The target is an endoribonuclease L-PSP/chorismate mutase-like protein from Hypocreales.

Target sequence: MSSKQPVNRANFSSPLFSEAIIHNGLVYCSGKIGKDPKTGKLVGDDVAEQTKAALNLLASVLQAAGSDLTKMLKCNIFLTNMSDFAAMNAAYTAIVPDPKPARICVSVSDLGLGAKIEIDCIAIVQDAGYD

Starting antibody Fv, with VH and VL each numbered sequentially: VH: EVQLVQSGAEVKKPGESLRISCKGSGYDALVPEIEWVRQMPGKGLEWMGDIDYLLDKATYSPSFQGHVTISADKSISTAYLQWSSLKASDTAMYYCARLVEIRGKYYAYWGQGTLVTVSS VL: DIVMTQTPLSLPVTPGEPASISCKSSQSLYNKYNNKNYLTWYLQKPGQSPQLLIYWRPNRASGVPDRFSGSGSGTDFTLKISRVEAEDVGVYYCQNIGSPPPTFGQGTKLEIK

In silico complex, binder last:
């Protein structure tokens, strides 16, 4: 039985969690809010821009795991306001390739940094070979 | 296999515009960041900036901010480096690169370079 | 920006002898949570694009001979070549890859004397 493998990008540092874990041909990604990867701040107040940024961060973590957005199986979406649902979906469908993963979208009372959206995912890792 | 193929050498005069290209293959265009690196004749490597295809957003080294434009057309997996008005000091070799960590290993893919010569 | 300082800038060597190149960063490149030093070494052979030699200090890139090794941690890093061969001629660069922007050292030109 293989042990779980952490995936953390160069600029990620946390005593609390890994950016992702690989086990048994799957990668389990931690949630991402819509940060600009260069500044570390929210990209802005627009949920569509935050959705693009969150998906970009997930795509970067998936790449580090040997996966990509086309291999997502499940996507969890958390909004602070369901009135943003349509704008989020427009950005999401423009970025996430077909076939779309299984998905849930729910509202929550608060997210880090006052973000409007947080997204996590589970994806296939095609090369599951380990030492 | 990841490959980066750059446009051919250019000979230009000061004040002319120029756009050089870097076409990639063997990777998912939805994710890639492409870096640009300058090497002046007889000098070292200088990081110029990068482009994130998904965000369509360039980041520049302070030394190059406002002097070049970095852009991309993700539909054809191509990054661009552009000058609106060349100077003789822009004479250099320009490389594109894809520098990426995958599963604990680091990979560096470099284009073959584009020699730009600017002379009066 | 993190300044990467290489010494020496010119390194003439006799074939078969060892060589050593130092790289110092102005800030630590060590990440304690994943135990990695975010530095790479490149060789640029005459007329060629840079090629990756070493990443995160101890790891050799695919196809790189075991006579190349990296050591050091934090702010002080060393590239060693145990026995220099004629094909090792070129310019060696270290690069910060831990903190944007990803700055290069000035380069060390290795020549056969």
């Amino acid at each position: 039985m293989s042990s779980k493998q952490p995936v953390n990008r160069a600029n990620f540092s946390s005593p609390l969690f890994s950016e992702a874990i690989i086990h048994n041909g799957l990668v389990y990604c931690s949630g991402k809010i819509g940060k600009d990867p260069k500044t570390g701040k929210l990209v802005g107040d627009d949920v569509a821009e935050q959705t693009k940024a969150a998906l970009n961060l997930l795509a970067s973590v998936l790449q580090a795991a040997g996966s990509d957005l086309t291999k997502m199986l499940k996507c969890n979406i958390f909004l602070t306001n369901m009135s943003d649902f349509a704008a989020m979906n427009a950005a999401y469908t423009a970025i996430v390739p077909d076939p779309k993963p299984a998905r849930i979208c729910v509202s929550v009372s608060d997210l880090g940094l006052g973000a409007k959206i947080e997204i996590d995912c589970i994806a296939i890792v095609q090369d599951a070979g380990y030492d | 296999e990841v490959q980066l193929v750059q446009s051919g050498a250019e000979v230009k005069k000061p004040g002319e515009s120029l756009r050089i290209s870097c076409k990639g293959s063997g990777y998912d265009a939805l994710v890639p960041e492409i870096e640009w690196v300058r090497q002046m004749p007889g000098k070292g490597l200088e990081w110029m900036g990068d482009i994130d295809y998904l965000l369509d957003k360039a980041t520049y080294s302070p030394s190059f901010q406002g002097h070049v434009t970095i852009s991309a057309d993700k539909s054809i997996s191509t990054a661009y480096l552009q000058w609106s008005s060349l100077k003789a000091s822009d004479t250099a070799m320009y490389y594109c690169a894809r520098l990426v960590e995958i599963r604990g290993k680091y990979y560096a893919y470099w284009g073959q370079g584009t020699l730009v010569t600017v002379s009066s | 920006d993190i300044v990467m300082t290489q010494t020496p800038l010119s390194l003439p060597v006799t074939p078969g002898e060892p060589a050593s190149i130092s790289c110092k960063s102005s800030q630590s490149l060590y990440n304690k949570y994943n135990n990695k030093n975010y530095l790479t070494w490149y060789l640029q052979k005459p007329g060629q694009s840079p090629q990756l030699l070493i990443y995160w200090r101890p790891n050799r890139a695919s196809g790189v001979p075991d006579r190349f090794s990296g050591s050091g941690s934090g702010t002080d890093f060393t590239l060693k070549i145990s026995r220099v061969e004629a094909e090792d001629v070129g310019v060696y660069y270290c690069q910060n890859i831990g903190s944007p922007p990803p700055t290069f050292g000035q380069g060390t030109k290795l020549e056969i004397k």

Every structure and binding effect described here is computed, not measured.

Trial 1 makes VH Asp52Asn in CDR-H2, where the aspartate hydrogen-bonds to Asn56 on a target helix. Computed binding goes up, and the mutation is kept. Asparagine bonds to the same partner, so the contacts alone do not explain the gain. A neutral amide may cost less to pull out of water than a charged carboxylate.

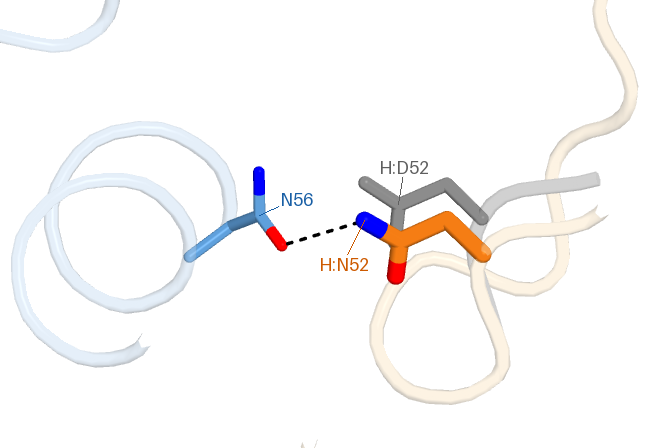
VH Asp52Asn beside target Asn56, with the old side chain gray, the new one orange and the target blue. Only one of the repeated predictions is pictured each time, with dashes for its possible hydrogen bonds; the discussion ignores those that don't recur across predictions.

Trial 2 combines VH Asn52Gly and Tyr107Arg with VL Tyr38Lys and Ile97Val. VH Asn52 bonds to target Asn56, VH Tyr107 grazes target Tyr130 and Asp131, and both VL residues meet target Ala10, the isoleucine only lightly. The set is predicted to be damaging and is dropped. Glycine and arginine hold no lasting contact, and lysine and valine only skim the target. The lost hydrogen bond and aromatic packing are both plausible causes.

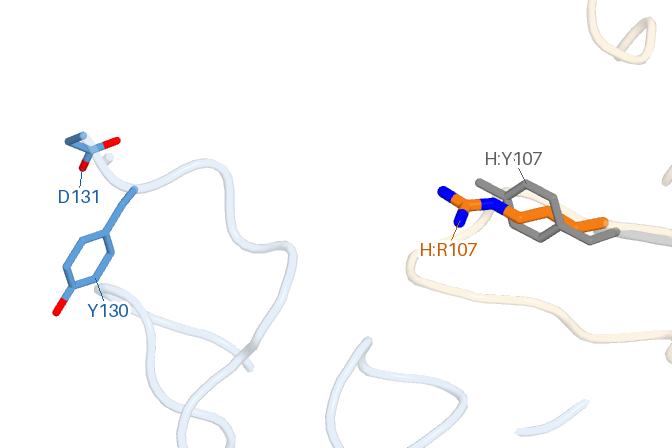
VH Tyr107Arg with target Tyr130 and Asp131.

Trial 3 makes VH Leu54Gly, removing a side chain that rests against target Asn56 and Ile95. The mutation is predicted to be tolerated but is not adopted. Glycine only brushes target Lys52 and Asn56, while neighboring VH Leu55 gains packing against target Pro37, which may compensate.

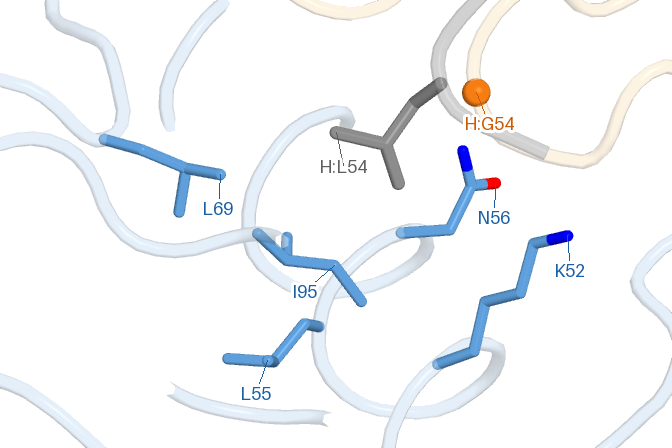
VH Leu54Gly with target Lys52, Asn56 and Ile95.

Trial 4 pairs VH Leu54Ile, at that same leucine, with VL Tyr38Phe, where the tyrosine lies against target Ala10. The pair is predicted to bind more tightly, and both mutations carry forward. Isoleucine keeps the leucine's partners, and phenylalanine reaches target Asn11 as well as Ala10. VH Lys74 and Glu101 gain hydrogen bonds to the target backbone at Ala94 and Ala10 respectively, although VH Arg103 loses contacts. The interface may settle into a better fit, but neither mutation can be credited alone.

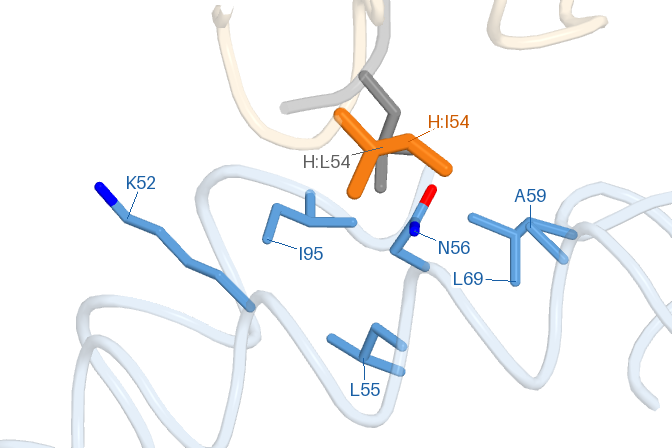
VH Leu54Ile with target Asn56, Ala59 and Ile95.

Trial 5 introduces VH Lys57His and Tyr107Trp. The lysine grazes target Asp36, and the tyrosine now lies against target Tyr130 and Asp131. Computed binding goes down, so both are discarded. Histidine finds no stable partner, tryptophan retains only target Asp131, and the backbone bonds gained in trial 4 disappear. The larger ring may fit poorly beside the target's C-terminal tail.

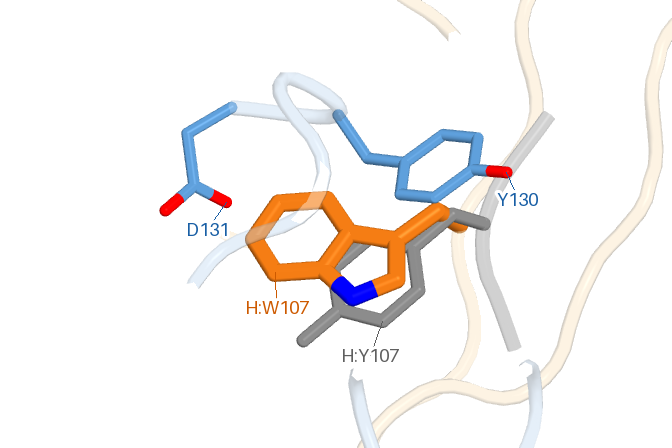
VH Tyr107Trp with target Tyr130 and Asp131.

Trial 6 makes VH Arg103Leu in CDR-H3. The arginine hydrogen-bonds to the backbone of target Ala64 and Ala65 and packs against the latter. Computed binding is essentially unchanged, and arginine stays. Leucine loses the bond to Ala65 but preserves the packing and the main-chain bond to Ala64, suggesting that this contact needs no positive charge.

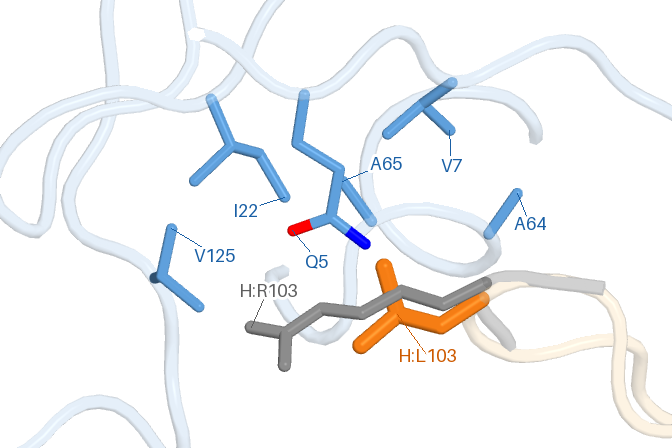
VH Arg103Leu with target Ile22, Ala64 and Ala65.

Trial 7 makes VL Pro58Ser at a CDR-L2 position with no lasting target contact. It is predicted to be tolerated and is not carried forward. Serine also stays clear of the target, which probably explains why contact shifts elsewhere amount to little.

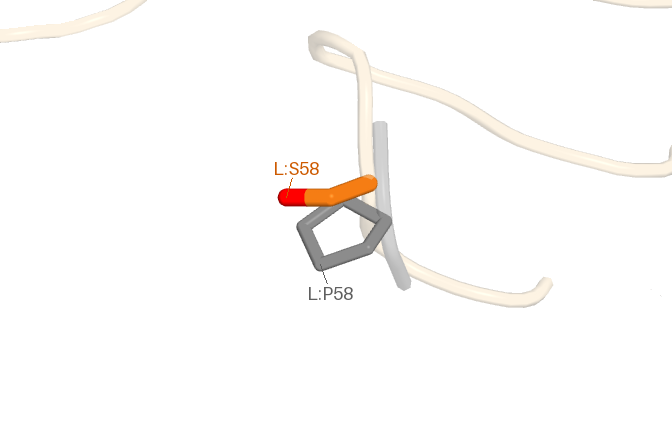
VL Pro58Ser, with no target residue near enough to draw.

Trial 8 makes VH Val31His in CDR-H1, where valine leans on target Gln63. The calculation has no clear preference, so valine remains. Histidine adds a hydrogen bond to Gln63, but binder tyrosines lose packing against target Ser13, Tyr130 and Asp131. Those losses may cancel the local gain.

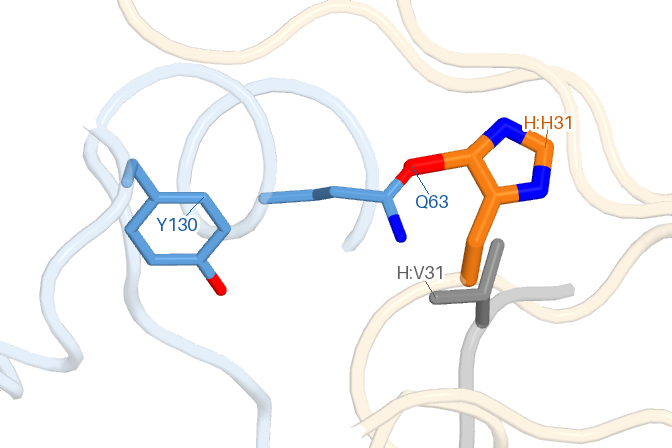
VH Val31His with target Gln63 and Tyr130.

Trial 9 combines VH Tyr27Asp and Leu55Asn. The tyrosine covers target Ala128, Gly129 and Tyr130, and the leucine sits against target Lys52, Ala53 and Asn56. The pair is predicted to be severely damaging and is rejected. No reliable bound arrangement emerges, so new contacts cannot be assigned. Making two packing residues much more polar may undermine the hold on tail and helix together.

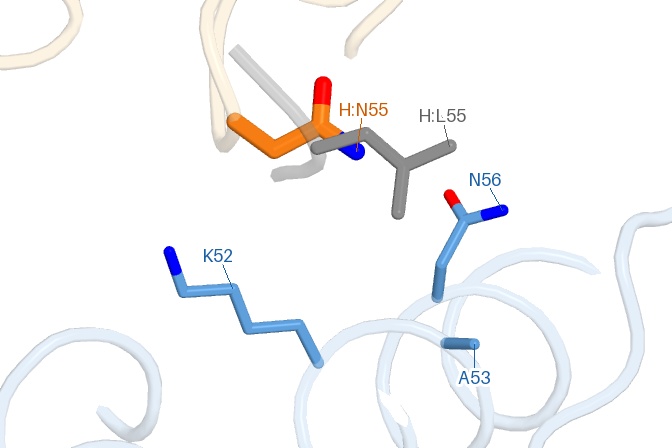
VH Leu55Asn laid onto the earlier design's pose, with target Lys52, Ala53 and Asn56.

Trial 10 makes VH Leu55Ala and Tyr107Leu, changing the same helix-facing leucine and the ring against target Tyr130 and Asp131. This design is predicted to bind more weakly and is set aside. Alanine only grazes target Asn56, and the new leucine retains just Tyr130. Reduced packing at either site could be responsible.

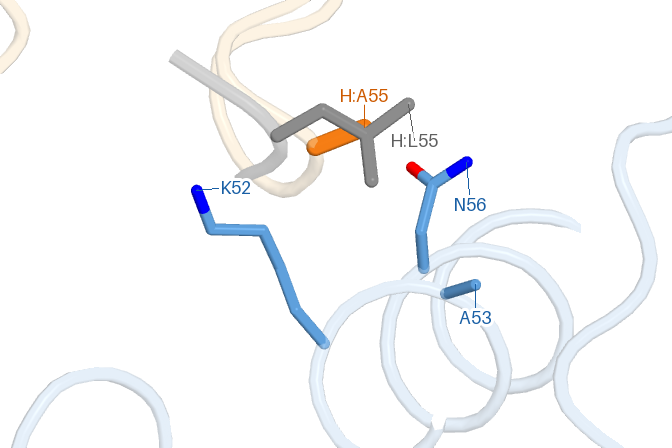
VH Leu55Ala with target Lys52, Ala53 and Asn56.

Trial 11 introduces VL Tyr33Asn and Lys36Ala in CDR-L1. The tyrosine rests on target Ser13, and the lysine brushes target Ala10. Computed binding holds level, and neither is kept. Asparagine still meets Ser13, while alanine gives up only a marginal contact, so neither large side chain seems necessary.

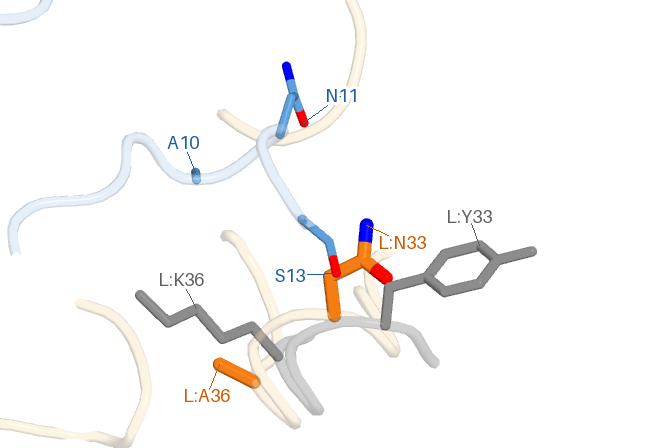
VL Tyr33Asn and Lys36Ala with target Ala10, Asn11 and Ser13.

Trial 12 combines VH Val31Pro, Asn52Asp, Leu99Gln and Glu101Pro. The valine contacts target Gln63, the asparagine bonds to target Asn56, and the leucine has no stable partner. The glutamate packs against target Arg9 and Ala10 and bonds to the latter's backbone. The set is disfavored by the calculation and dropped. Aspartate keeps its hydrogen bond and glutamine stays out of contact, but the prolines lose their predecessors' contacts and the binder shifts. Proline's backbone constraints may distort the loops, and reversing trial 1 may add to the cost.

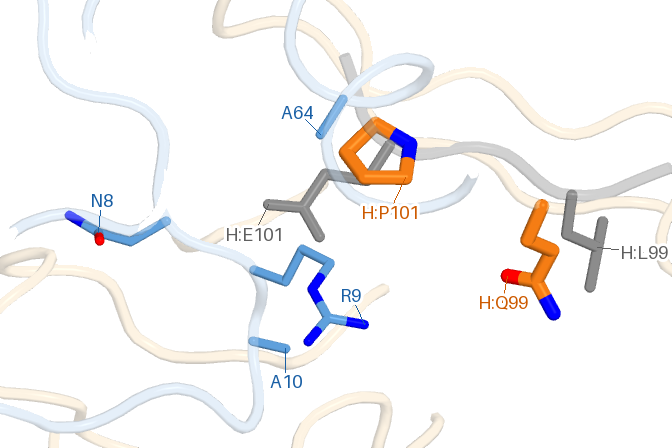
VH Glu101Pro and Leu99Gln with target Arg9, Ala10 and Ala64.

Trial 13 makes VL Tyr33Phe, removing the hydroxyl from the ring on target Ser13. It is predicted to be tolerated, leaving the best design so far unchanged. Phenylalanine touches Ser13 only faintly, again suggesting that this packing contributes little.

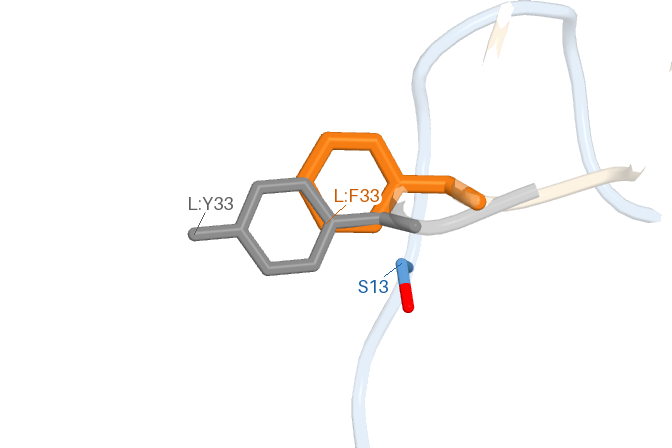
VL Tyr33Phe with target Ser13.

Trial 14 makes VH Pro32Leu in CDR-H1, where proline only just reaches target Asn56 and Gln63. The mutation is predicted to stabilize the complex and is kept. Leucine packs against target Ala59, Ser60 and Gln63, and VH Leu30 gains contact with target Asp68. The longer nonpolar side chain probably fills space along the helix that proline leaves open.

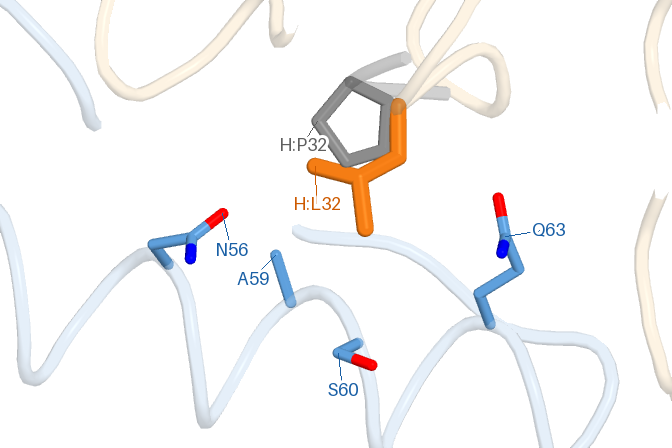
VH Pro32Leu with target Asn56, Ala59, Ser60 and Gln63.

Trial 15 joins VH Leu30Met with VL Tyr33Asn, Asn34Ser and Pro100Val. The leucine meets target Asp68, the tyrosine now grazes target Ser13, the asparagine bonds to the backbone of target Ala10, and the proline has no lasting contact. The set is predicted to be advantageous and carries forward whole. Methionine extends its packing to target Leu69, and VL Asn33 forms a backbone hydrogen bond with Ser13. Serine preserves the Ala10 bond, and valine stays off the target. Either new contact could help, but their effects cannot be separated.

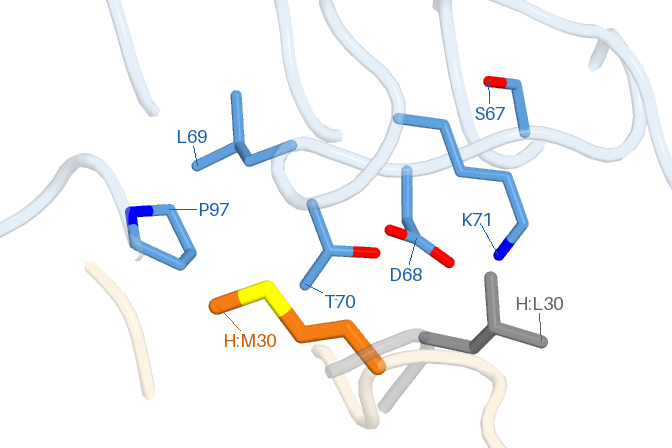
VH Leu30Met with target Asp68, Leu69 and Pro97.

Trial 16 combines VH Asn52Asp, Leu55Pro, Glu101Lys and Tyr109Lys. On the target, the asparagine bonds to Asn56, the leucine meets Lys52 and Asn56, the glutamate holds Arg9 and Ala10, and the tyrosine lies against Tyr130. Computed binding goes down sharply, and the set is rejected. Without a trustworthy model of the complex, the cause is uncertain. Lysine near target Arg9 may be repelled, and packing on both helix and tail may suffer.

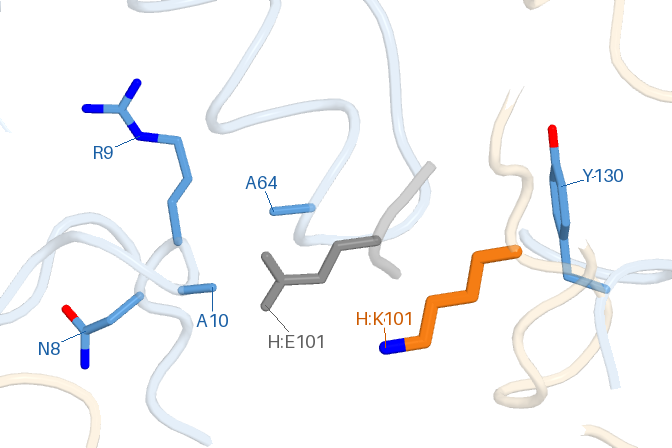
VH Glu101Lys laid onto the earlier design's pose, with target Arg9, Ala10 and Tyr130.

The best design overall comes from trial 15 and is predicted to bind far more tightly than the start. It carries VH Leu30Met, Pro32Leu, Asp52Asn and Leu54Ile, with VL Tyr33Asn, Asn34Ser, Tyr38Phe and Pro100Val.

Final sequence: VH: EVQLVQSGAEVKKPGESLRISCKGSGYDAMVLEIEWVRQMPGKGLEWMGDINYILDKATYSPSFQGHVTISADKSISTAYLQWSSLKASDTAMYYCARLVEIRGKYYAYWGQGTLVTVSS VL: DIVMTQTPLSLPVTPGEPASISCKSSQSLYNKNSNKNFLTWYLQKPGQSPQLLIYWRPNRASGVPDRFSGSGSGTDFTLKISRVEAEDVGVYYCQNIGSVPPTFGQGTKLEIK

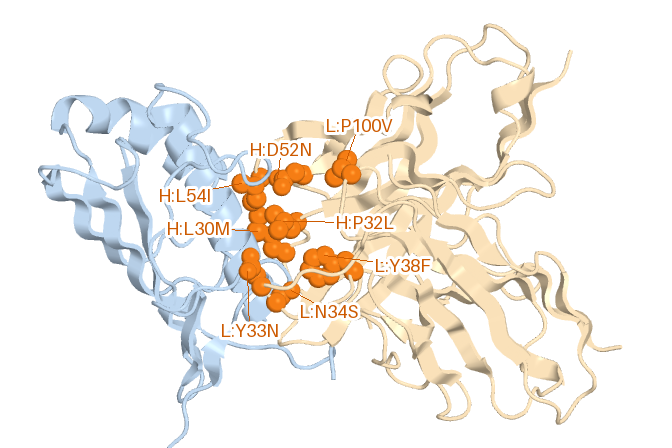
The final complex, with the target pale blue, the binder pale orange and side chains that differ from the start as orange spheres.

The predictions favor a binder that holds the target's helix from Lys52 to Ala65, its tail around Tyr130 and its loop around Ala10. On the helix, single mutations support a neutral amide at VH 52 and leucine at VH 32. Nonpolar side chains at VH 30, 54 and 55 extend this patch, though position 54 tolerates glycine. VH 103 supplies a main-chain bond with either arginine or leucine.

Evidence for the other sites comes mainly from combined mutations. The favored designs keep tyrosines at VH 27, 107 and 109 against the tail. They meet the Ala10 loop with glutamate at VH 101, phenylalanine at VL 38 and a small hydrogen-bonding residue at VL 34, while VL 33 is permissive. The calculation disfavors combinations that put charges in place of these packing aromatics, strip the leucine from VH 55, or introduce proline at contacting heavy-chain loop positions.